# Nanobody variants against a fungal glutaredoxin domain

A proline, set between a cysteine and a tyrosine at the start of a helix, marked the site on the target, a glutaredoxin domain-containing protein from Fungi incertae sedis.

Target sequence: MSRAALDKINQLIASNAVMVFSKSYCPYCRRAKGALDDLKVAYNALELDMTNDGSDLQAALKELTGQRTVPNIFIHQKHIGGCDDLLAGITNQSVQQLLTSKST

Starting nanobody: EVQLLESGGGEVQPGGSLRLSCAASGFTVSARPSSWYRQAPGKQREWVSVIMPGGDTDYAESVKGRFTISRDNAKNTLYLQMSSLRAEDTAVYYCAKYSDTEDDDRHYWGQGTLVTVKP

Modelled complex:
Amino acid sequence: MSRAALDKINQLIASNAVMVFSKSYCPYCRRAKGALDDLKVAYNALELDMTNDGSDLQAALKELTGQRTVPNIFIHQKHIGGCDDLLAGITNQSVQQLLTSKST
Amino acid sequence: EVQLLESGGGEVQPGGSLRLSCAASGFTVSARPSSWYRQAPGKQREWVSVIMPGGDTDYAESVKGRFTISRDNAKNTLYLQMSSLRAEDTAVYYCAKYSDTEDDDRHYWGQGTLVTVKP
Repeated sequence: MSRAALDKINQLIASNAVMVFSKSYCPYCRRAKGALDDLKVAYNALELDMTNDGSDLQAALKELTGQRTVPNIFIHQKHIGGCDDLLAGITNQSVQQLLTSKST
Repeated sequence: EVQLLESGGGEVQPGGSLRLSCAASGFTVSARPSSWYRQAPGKQREWVSVIMPGGDTDYAESVKGRFTISRDNAKNTLYLQMSSLRAEDTAVYYCAKYSDTEDDDRHYWGQGTLVTVKP
């Protein structure tokens, strides 16, 4: 729908090894960020509630991934999903494996 | 209609304790993440603590070991037990409910209760 929003999302995903689309007041977003911090993983986060185009970006994320909710997490361009998906991937080591295979 | 009413604030000496309460109506406190925030004069509102539906808790670094979030599901009430209070804890404390469904994508706030830690 919005080409500009889709382009921005794809650019952010491509240019960041770990990309978190977030809202500043979301407890699940805070939990996901905390888990990444505990792993000492560098990530970039975009707070959709604090940008003028946030609703357009959120709609583009749903169009791209099928997921409207935050956090919406990508690691090495792979769509991980939300907070529960990240935590499950940390527990079963798939997140660490993905990070290690393309880690810098 | 979602309503959140904080109480239990007051004046306290450094090192003292207070227990804040948040009476909730219009939703079940255990069904959503519930949080405490605070706002000191002239500062931005900052997150203090959260309790998740499954019972997991988390805290801002500045309050870890001193504050405890809890809830009483029978009373539909959220609590913040504060101990070892410091002057920097002086603020208006707010409870908050988070909803992340497509039908209810809102963050609800109470009116706040003032905590003053006097030197």

All structures and outcomes were computed, and none was confirmed by experiment. Numbering ran sequentially along each chain, not by an antibody scheme.

Initially, binder Pro33 (CDR1), Val50 and Met52 (CDR2), and Tyr98 and Asp100 (CDR3) gathered around target Pro27 and Tyr28. Binder Trp47 and His107 rested on target Arg30 and Tyr25, respectively, while binder Asp56, Glu102 and Asp105 formed salt bridges with target Arg31, Lys62 and Lys23. Each round was built on and compared with the working design, the best variant up to that point.

## Round 1

Met52Asp + Glu102Lys + Asp105Ser was predicted to bind far more weakly than the working design. It put a charge where Met52 had covered target Pro27 and Tyr28, and removed the acids paired with target Lys62 and Lys23. No reliable pose emerged, and the three effects could not be separated.

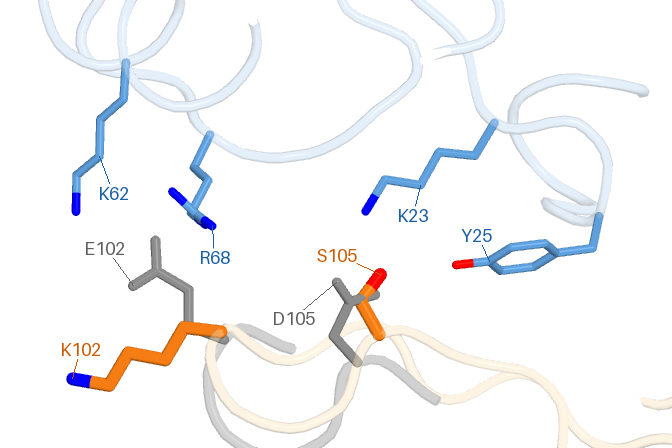
Asp105Ser and Glu102Lys laid onto the earlier pose near target Lys23, Tyr25, Lys62 and Arg68, with old side chains gray, new ones orange and target residues blue. Dashes in these pictures mark polar contacts in a single prediction; a bond that most other predictions lack is treated as absent in the text.

## Round 2

Asp100Arg left the predicted affinity about the same and was not kept. The arginine retained contact with target Tyr28, reached Thr69 and hydrogen-bonded to the Val70 backbone. Binder Val50 lost contact with target Pro27, possibly offsetting those additions.

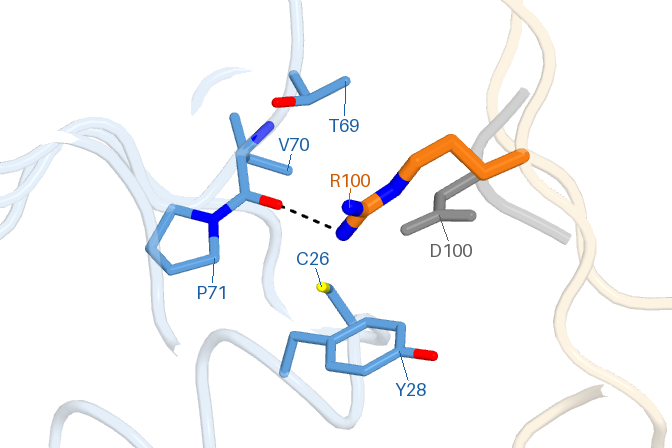
Asp100Arg with target Tyr28, Thr69 and Val70.

## Round 3

Met52Leu was computed to be highly unfavorable for binding. Methionine had lain across target Pro27 and Tyr28, whereas the leucine variant could not be placed with confidence. Both are hydrophobic, so leucine's branching or shorter reach may have mattered.

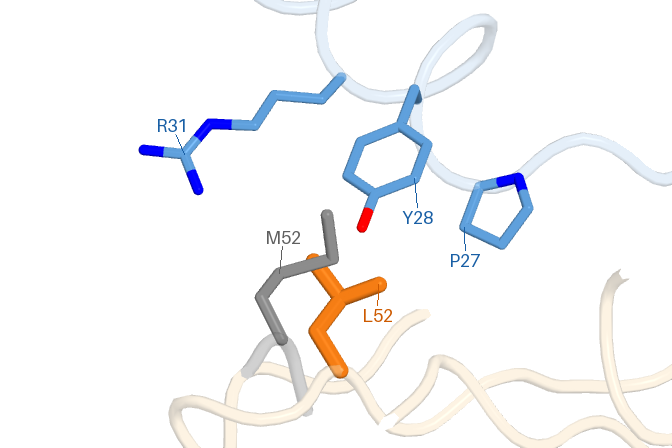
Met52Leu with target Pro27, Tyr28 and Arg31.

## Round 4

Pro33Leu made the modelled binding far worse. The binder's proline had fitted against target Pro27 and Tyr28, and the variant's pose was uncertain. A larger side chain may have crowded that patch, or CDR1 may have needed proline's rigidity.

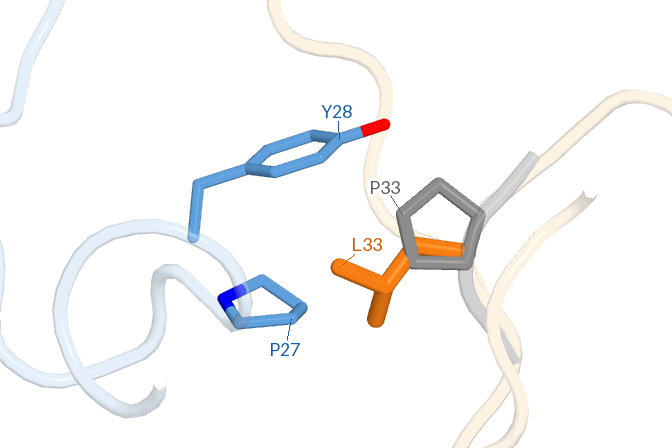
Pro33Leu laid onto the earlier pose beside target Pro27 and Tyr28.

## Round 5

Pro33Trp + Met52Asp + Asp56Ser came out far weaker than the working design in the prediction, with no dependable pose. It altered both binder residues 33 and 52 over target Pro27 and Tyr28 and removed the acid facing target Arg31. Bulk, buried charge or the lost salt bridge could each have contributed.

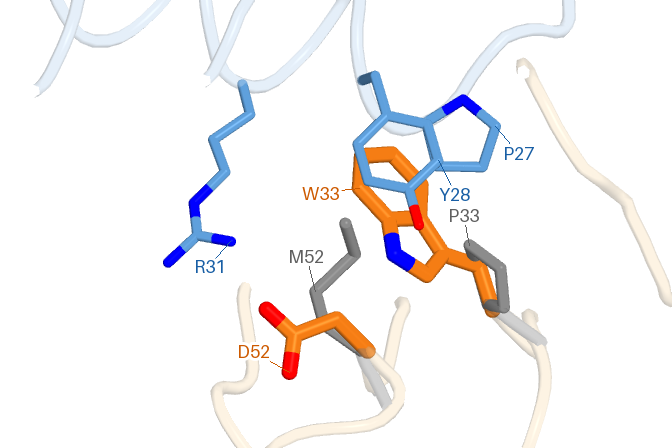
Pro33Trp and Met52Asp laid onto the earlier pose near target Pro27, Tyr28 and Arg31.

## Round 6

With Tyr98Gln + Asp100Ser + Glu102Asp, predicted affinity was severely compromised. Binder Tyr98 had covered target Cys26, Pro27 and Tyr28, while the two acids had met target Tyr28 and Lys62. Losing the aromatic ring was a plausible cause, but it was not tested alone and the new contacts were unresolved.

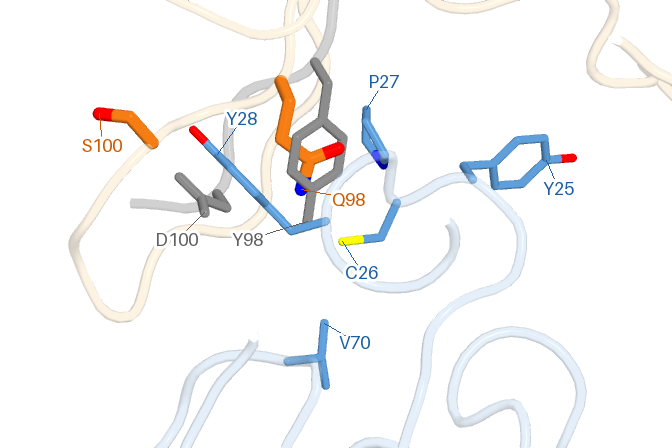
Tyr98Gln and Asp100Ser with target Tyr25, Cys26, Pro27 and Tyr28.

## Round 7

Ser35Lys was strongly unfavorable for modelled binding. The small CDR1 serine had only grazed target Pro27, and the variant found no convincing placement. A long, positive side chain may have been hard to accommodate near this arginine-bearing helix.

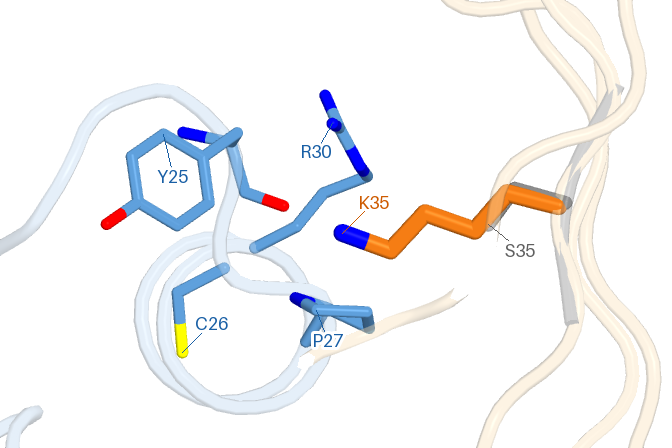
Ser35Lys laid onto the earlier pose near target Tyr25, Cys26, Pro27 and Arg30.

## Round 8

Met52Gln + Asp100Ile + His107Leu was predicted to make the nanobody bind far worse. The original residues had together covered target Tyr25, Pro27 and Tyr28. Without a trustworthy pose, the loss could not be traced to any one replacement.

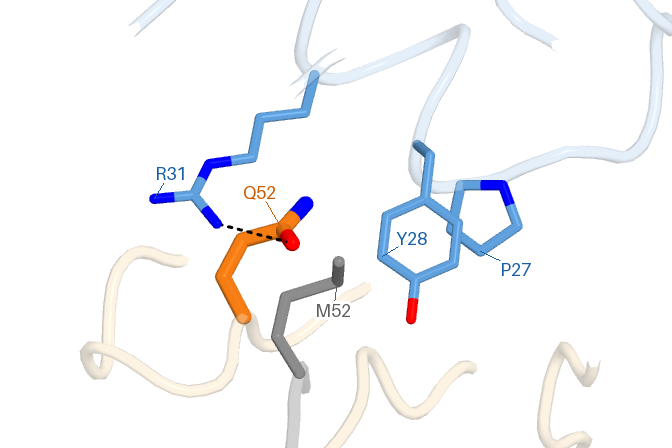
Met52Gln with target Pro27, Tyr28 and Arg31.

## Round 9

Against the working design, Pro33Leu + Val50Ile + Glu102Asp gave far weaker computed binding and an uncertain pose. The replaced residues had contacted target Pro27, Tyr28 and Lys62. Pro33Leu had already been very costly alone, so little could be inferred about its companions.

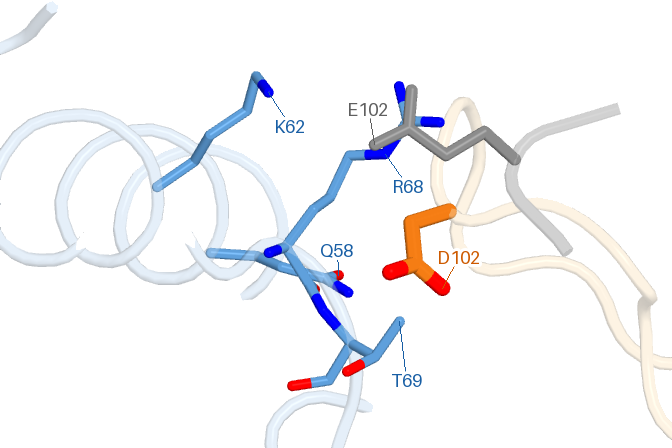
Glu102Asp with target Gln58, Lys62, Arg68 and Thr69.

## Round 10

Ser35Ile + Met52Trp + Asp100Tyr roughly conserved the predicted affinity and was not carried forward. Ile35 sat more fully against target Pro27, Trp52 added target Arg31 to that position's contacts, and Tyr100 added target Thr69. Binder Val50 came away from Pro27. The interface accommodated these larger residues together, without net benefit.

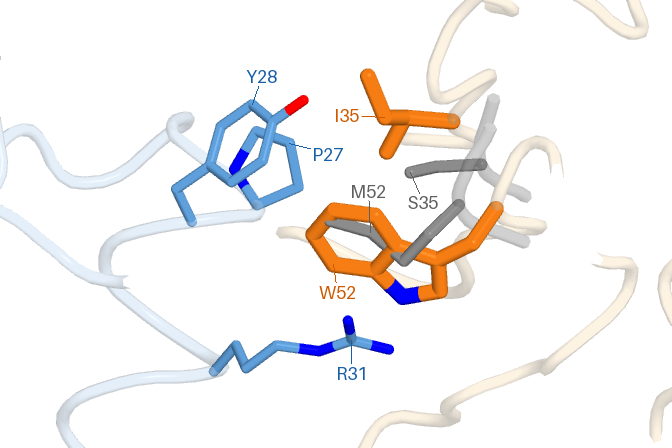
Met52Trp and Ser35Ile with target Pro27, Tyr28 and Arg31.

## Round 11

Val50Leu + Glu102Gly + His107Ser was unfavorable for predicted binding. It enlarged a side chain beside target Pro27, removed the partner of target Lys62 and took away the ring against target Tyr25. The variant's placement was too uncertain to distinguish among these causes.

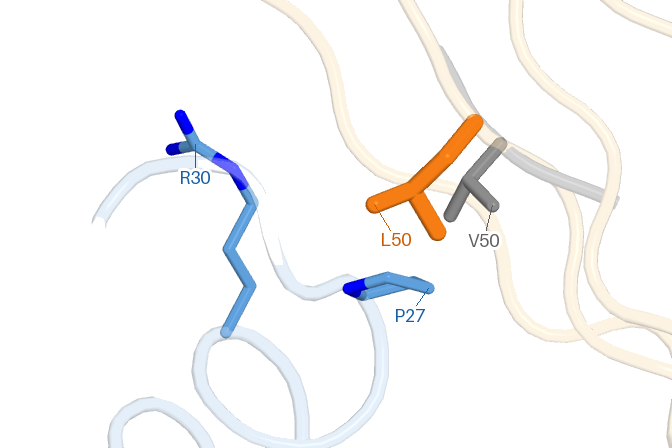
Val50Leu with target Pro27 and Arg30.

## Round 12

Thr101Ser made essentially no difference to modelled binding and was set aside. The CDR3 threonine had made no consistent target contact, and serine only brushed target Thr69, as might be expected of a peripheral position.

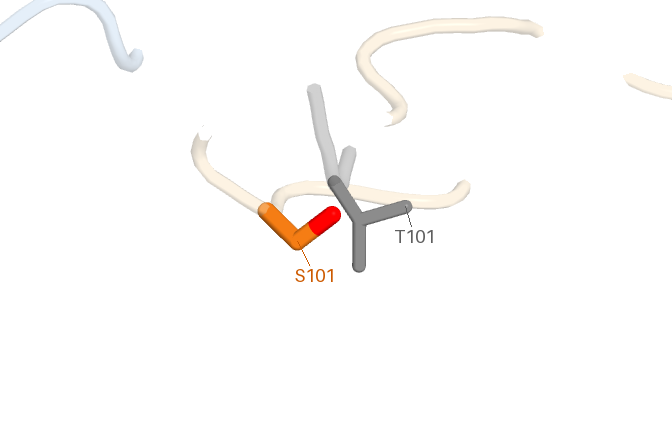
Thr101Ser, with no target residue near enough to be drawn.

## Round 13

Met52Gly was predicted to bind far more weakly than the working design. Glycine removed the whole side chain that had covered target Pro27 and Tyr28, and no clear pose remained. This suggested that the patch needed nonpolar cover from CDR2.

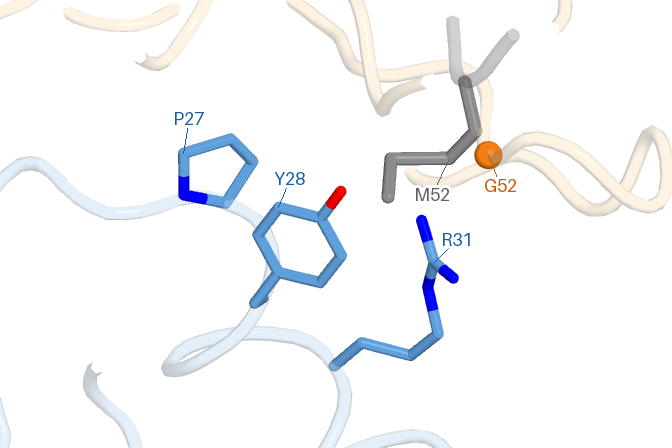
Met52Gly with target Pro27, Tyr28 and Arg31.

## Round 14

Met52Phe greatly improved the predicted affinity and entered the working design. Phenylalanine kept methionine's contacts with target Pro27 and Tyr28 and extended to Arg31. A flat aromatic ring can stack against proline, tyrosine and arginine, which probably suited this face of the helix. Tryptophan had reached the same residues in round 10, but the accompanying replacements obscured its own effect.

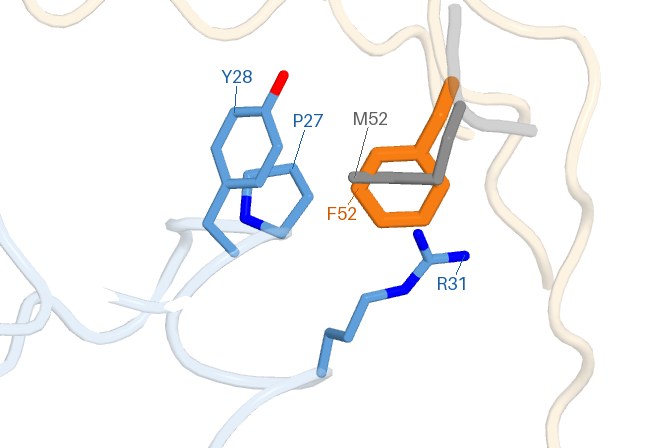
Met52Phe with target Pro27, Tyr28 and Arg31.

## Round 15

Asp56Tyr had no appreciable effect on computed binding and was not retained. Packing against target Arg31 replaced the salt bridge. Binder Tyr98 regained contact with target Tyr28, and binder Asp105 gained a backbone hydrogen bond with target Tyr25. Binder Val50 and Trp109 left target Pro27 and Tyr25, respectively, so the changes may have balanced out.

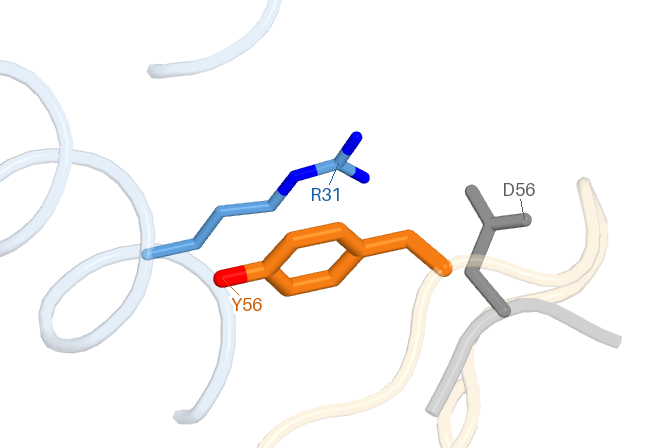
Asp56Tyr with target Arg31.

## Round 16

Asp100Gln made predicted binding far worse. In the working design carrying Phe52, binder Asp100 had formed a salt bridge with target Arg68. Neutral glutamine lay against target Thr69 instead, and the pose shifted, suggesting that the charge pair had helped orient this design.

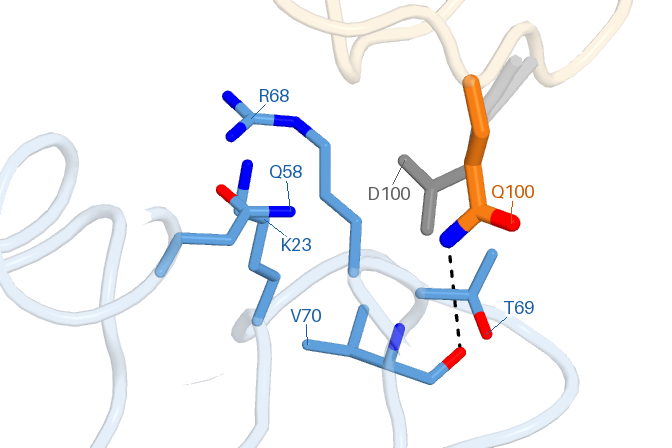
Asp100Gln with target Arg68, Thr69 and Val70.

## Round 17

Phe52Ile gave far weaker modelled binding than the working design, with no secure pose. The ring had spanned target Pro27, Tyr28 and Arg31. As with leucine, a shorter, branched side chain seemed unable to cover that surface despite being hydrophobic.

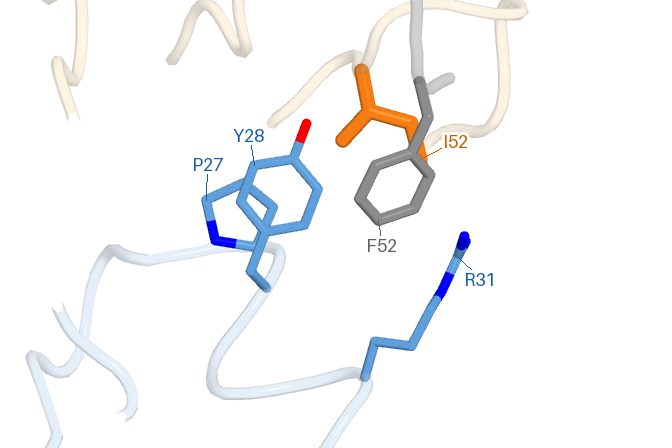
Phe52Ile with target Pro27, Tyr28 and Arg31.

## Round 18

Gly54Asp + Asp56Gly + Asp100Gln greatly improved the predicted affinity, and all three replacements were kept. Binder position 54, previously without a steady contact, took over the salt bridge to target Arg31, which Gly56 now only skimmed. Gln100 gave up target Arg68, rested on Thr69 and hydrogen-bonded to the Val70 backbone. Binder Glu102 picked up a salt bridge with Arg68, while binder Val50 and Trp109 lost their packing.

Asp100Gln had been very damaging alone, so its effect appeared to depend on context. Relocating the CDR2 acid may have permitted a pose that suited glutamine, but the gain belonged to the combination.

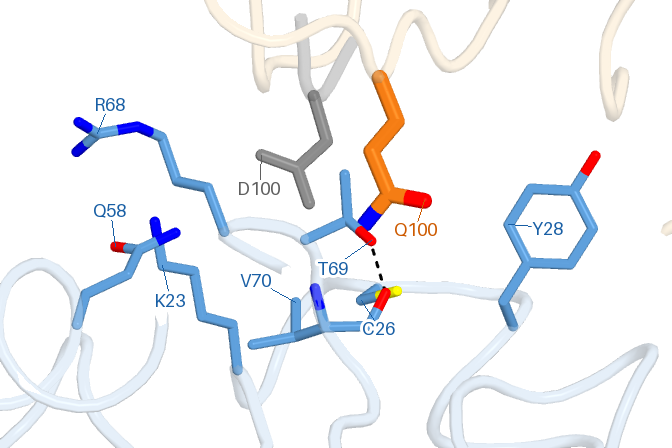
Asp100Gln with target Tyr28, Arg68, Thr69 and Val70.

## Round 19

Ser34Met was favorable for predicted binding and was carried forward. Neither side chain made a consistent target contact, so the contacts did not explain the gain. Methionine may have supported CDR1 from within the nanobody.

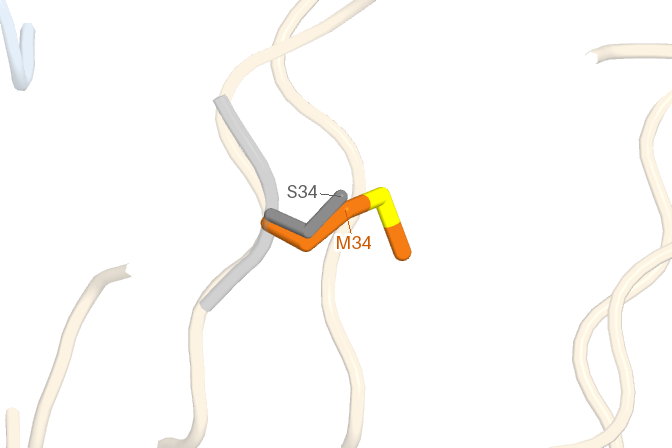
Ser34Met, with no target residue near enough to be drawn.

## The final design

The best design overall carried Ser34Met + Met52Phe + Gly54Asp + Asp56Gly + Asp100Gln. It was predicted to bind far better than the start, with a confidently modelled interface.

Final sequence: EVQLLESGGGEVQPGGSLRLSCAASGFTVSARPMSWYRQAPGKQREWVSVIFPDGGTDYAESVKGRFTISRDNAKNTLYLQMSSLRAEDTAVYYCAKYSQTEDDDRHYWGQGTLVTVKP

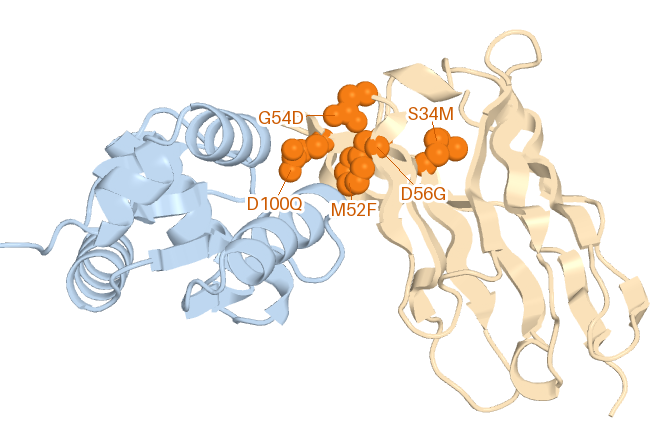
The whole final complex, with the target pale blue, the binder pale orange and side chains differing from the start as orange spheres.

## What the predictions favored

The predictions favored rings around target Pro27 and Tyr28, supplied by binder Pro33, Phe52 and Tyr98. Evidence was clearest at position 52, where phenylalanine surpassed methionine and also reached target Arg31. Binder Trp47 and His107 flanked this core at target Arg30 and Tyr25, although neither they nor Tyr98 were varied alone.

Around the core, the favored design matched target bases with binder acids: Asp54 with Arg31, Glu102 with Lys62, and Asp105 with Lys23. In the final model, Glu102 also lay against target Arg68, without the salt bridge. Binder Gln100 supplied a hydrogen bond to the target Val70 backbone, but was favored only alongside Asp54 and Gly56. Methionine was preferred to serine at binder position 34, apparently for indirect reasons.

The predictions argued against leucine, isoleucine or glycine at binder position 52, leucine at 33 and lysine at 35. Combinations that removed Tyr98, Glu102, Asp105 or His107 also fared poorly, and added contacts alone did not ensure a gain. Overall, they favored a close-fitting aromatic and proline surface over the start of the target helix, bordered by acids within reach of its positive side chains.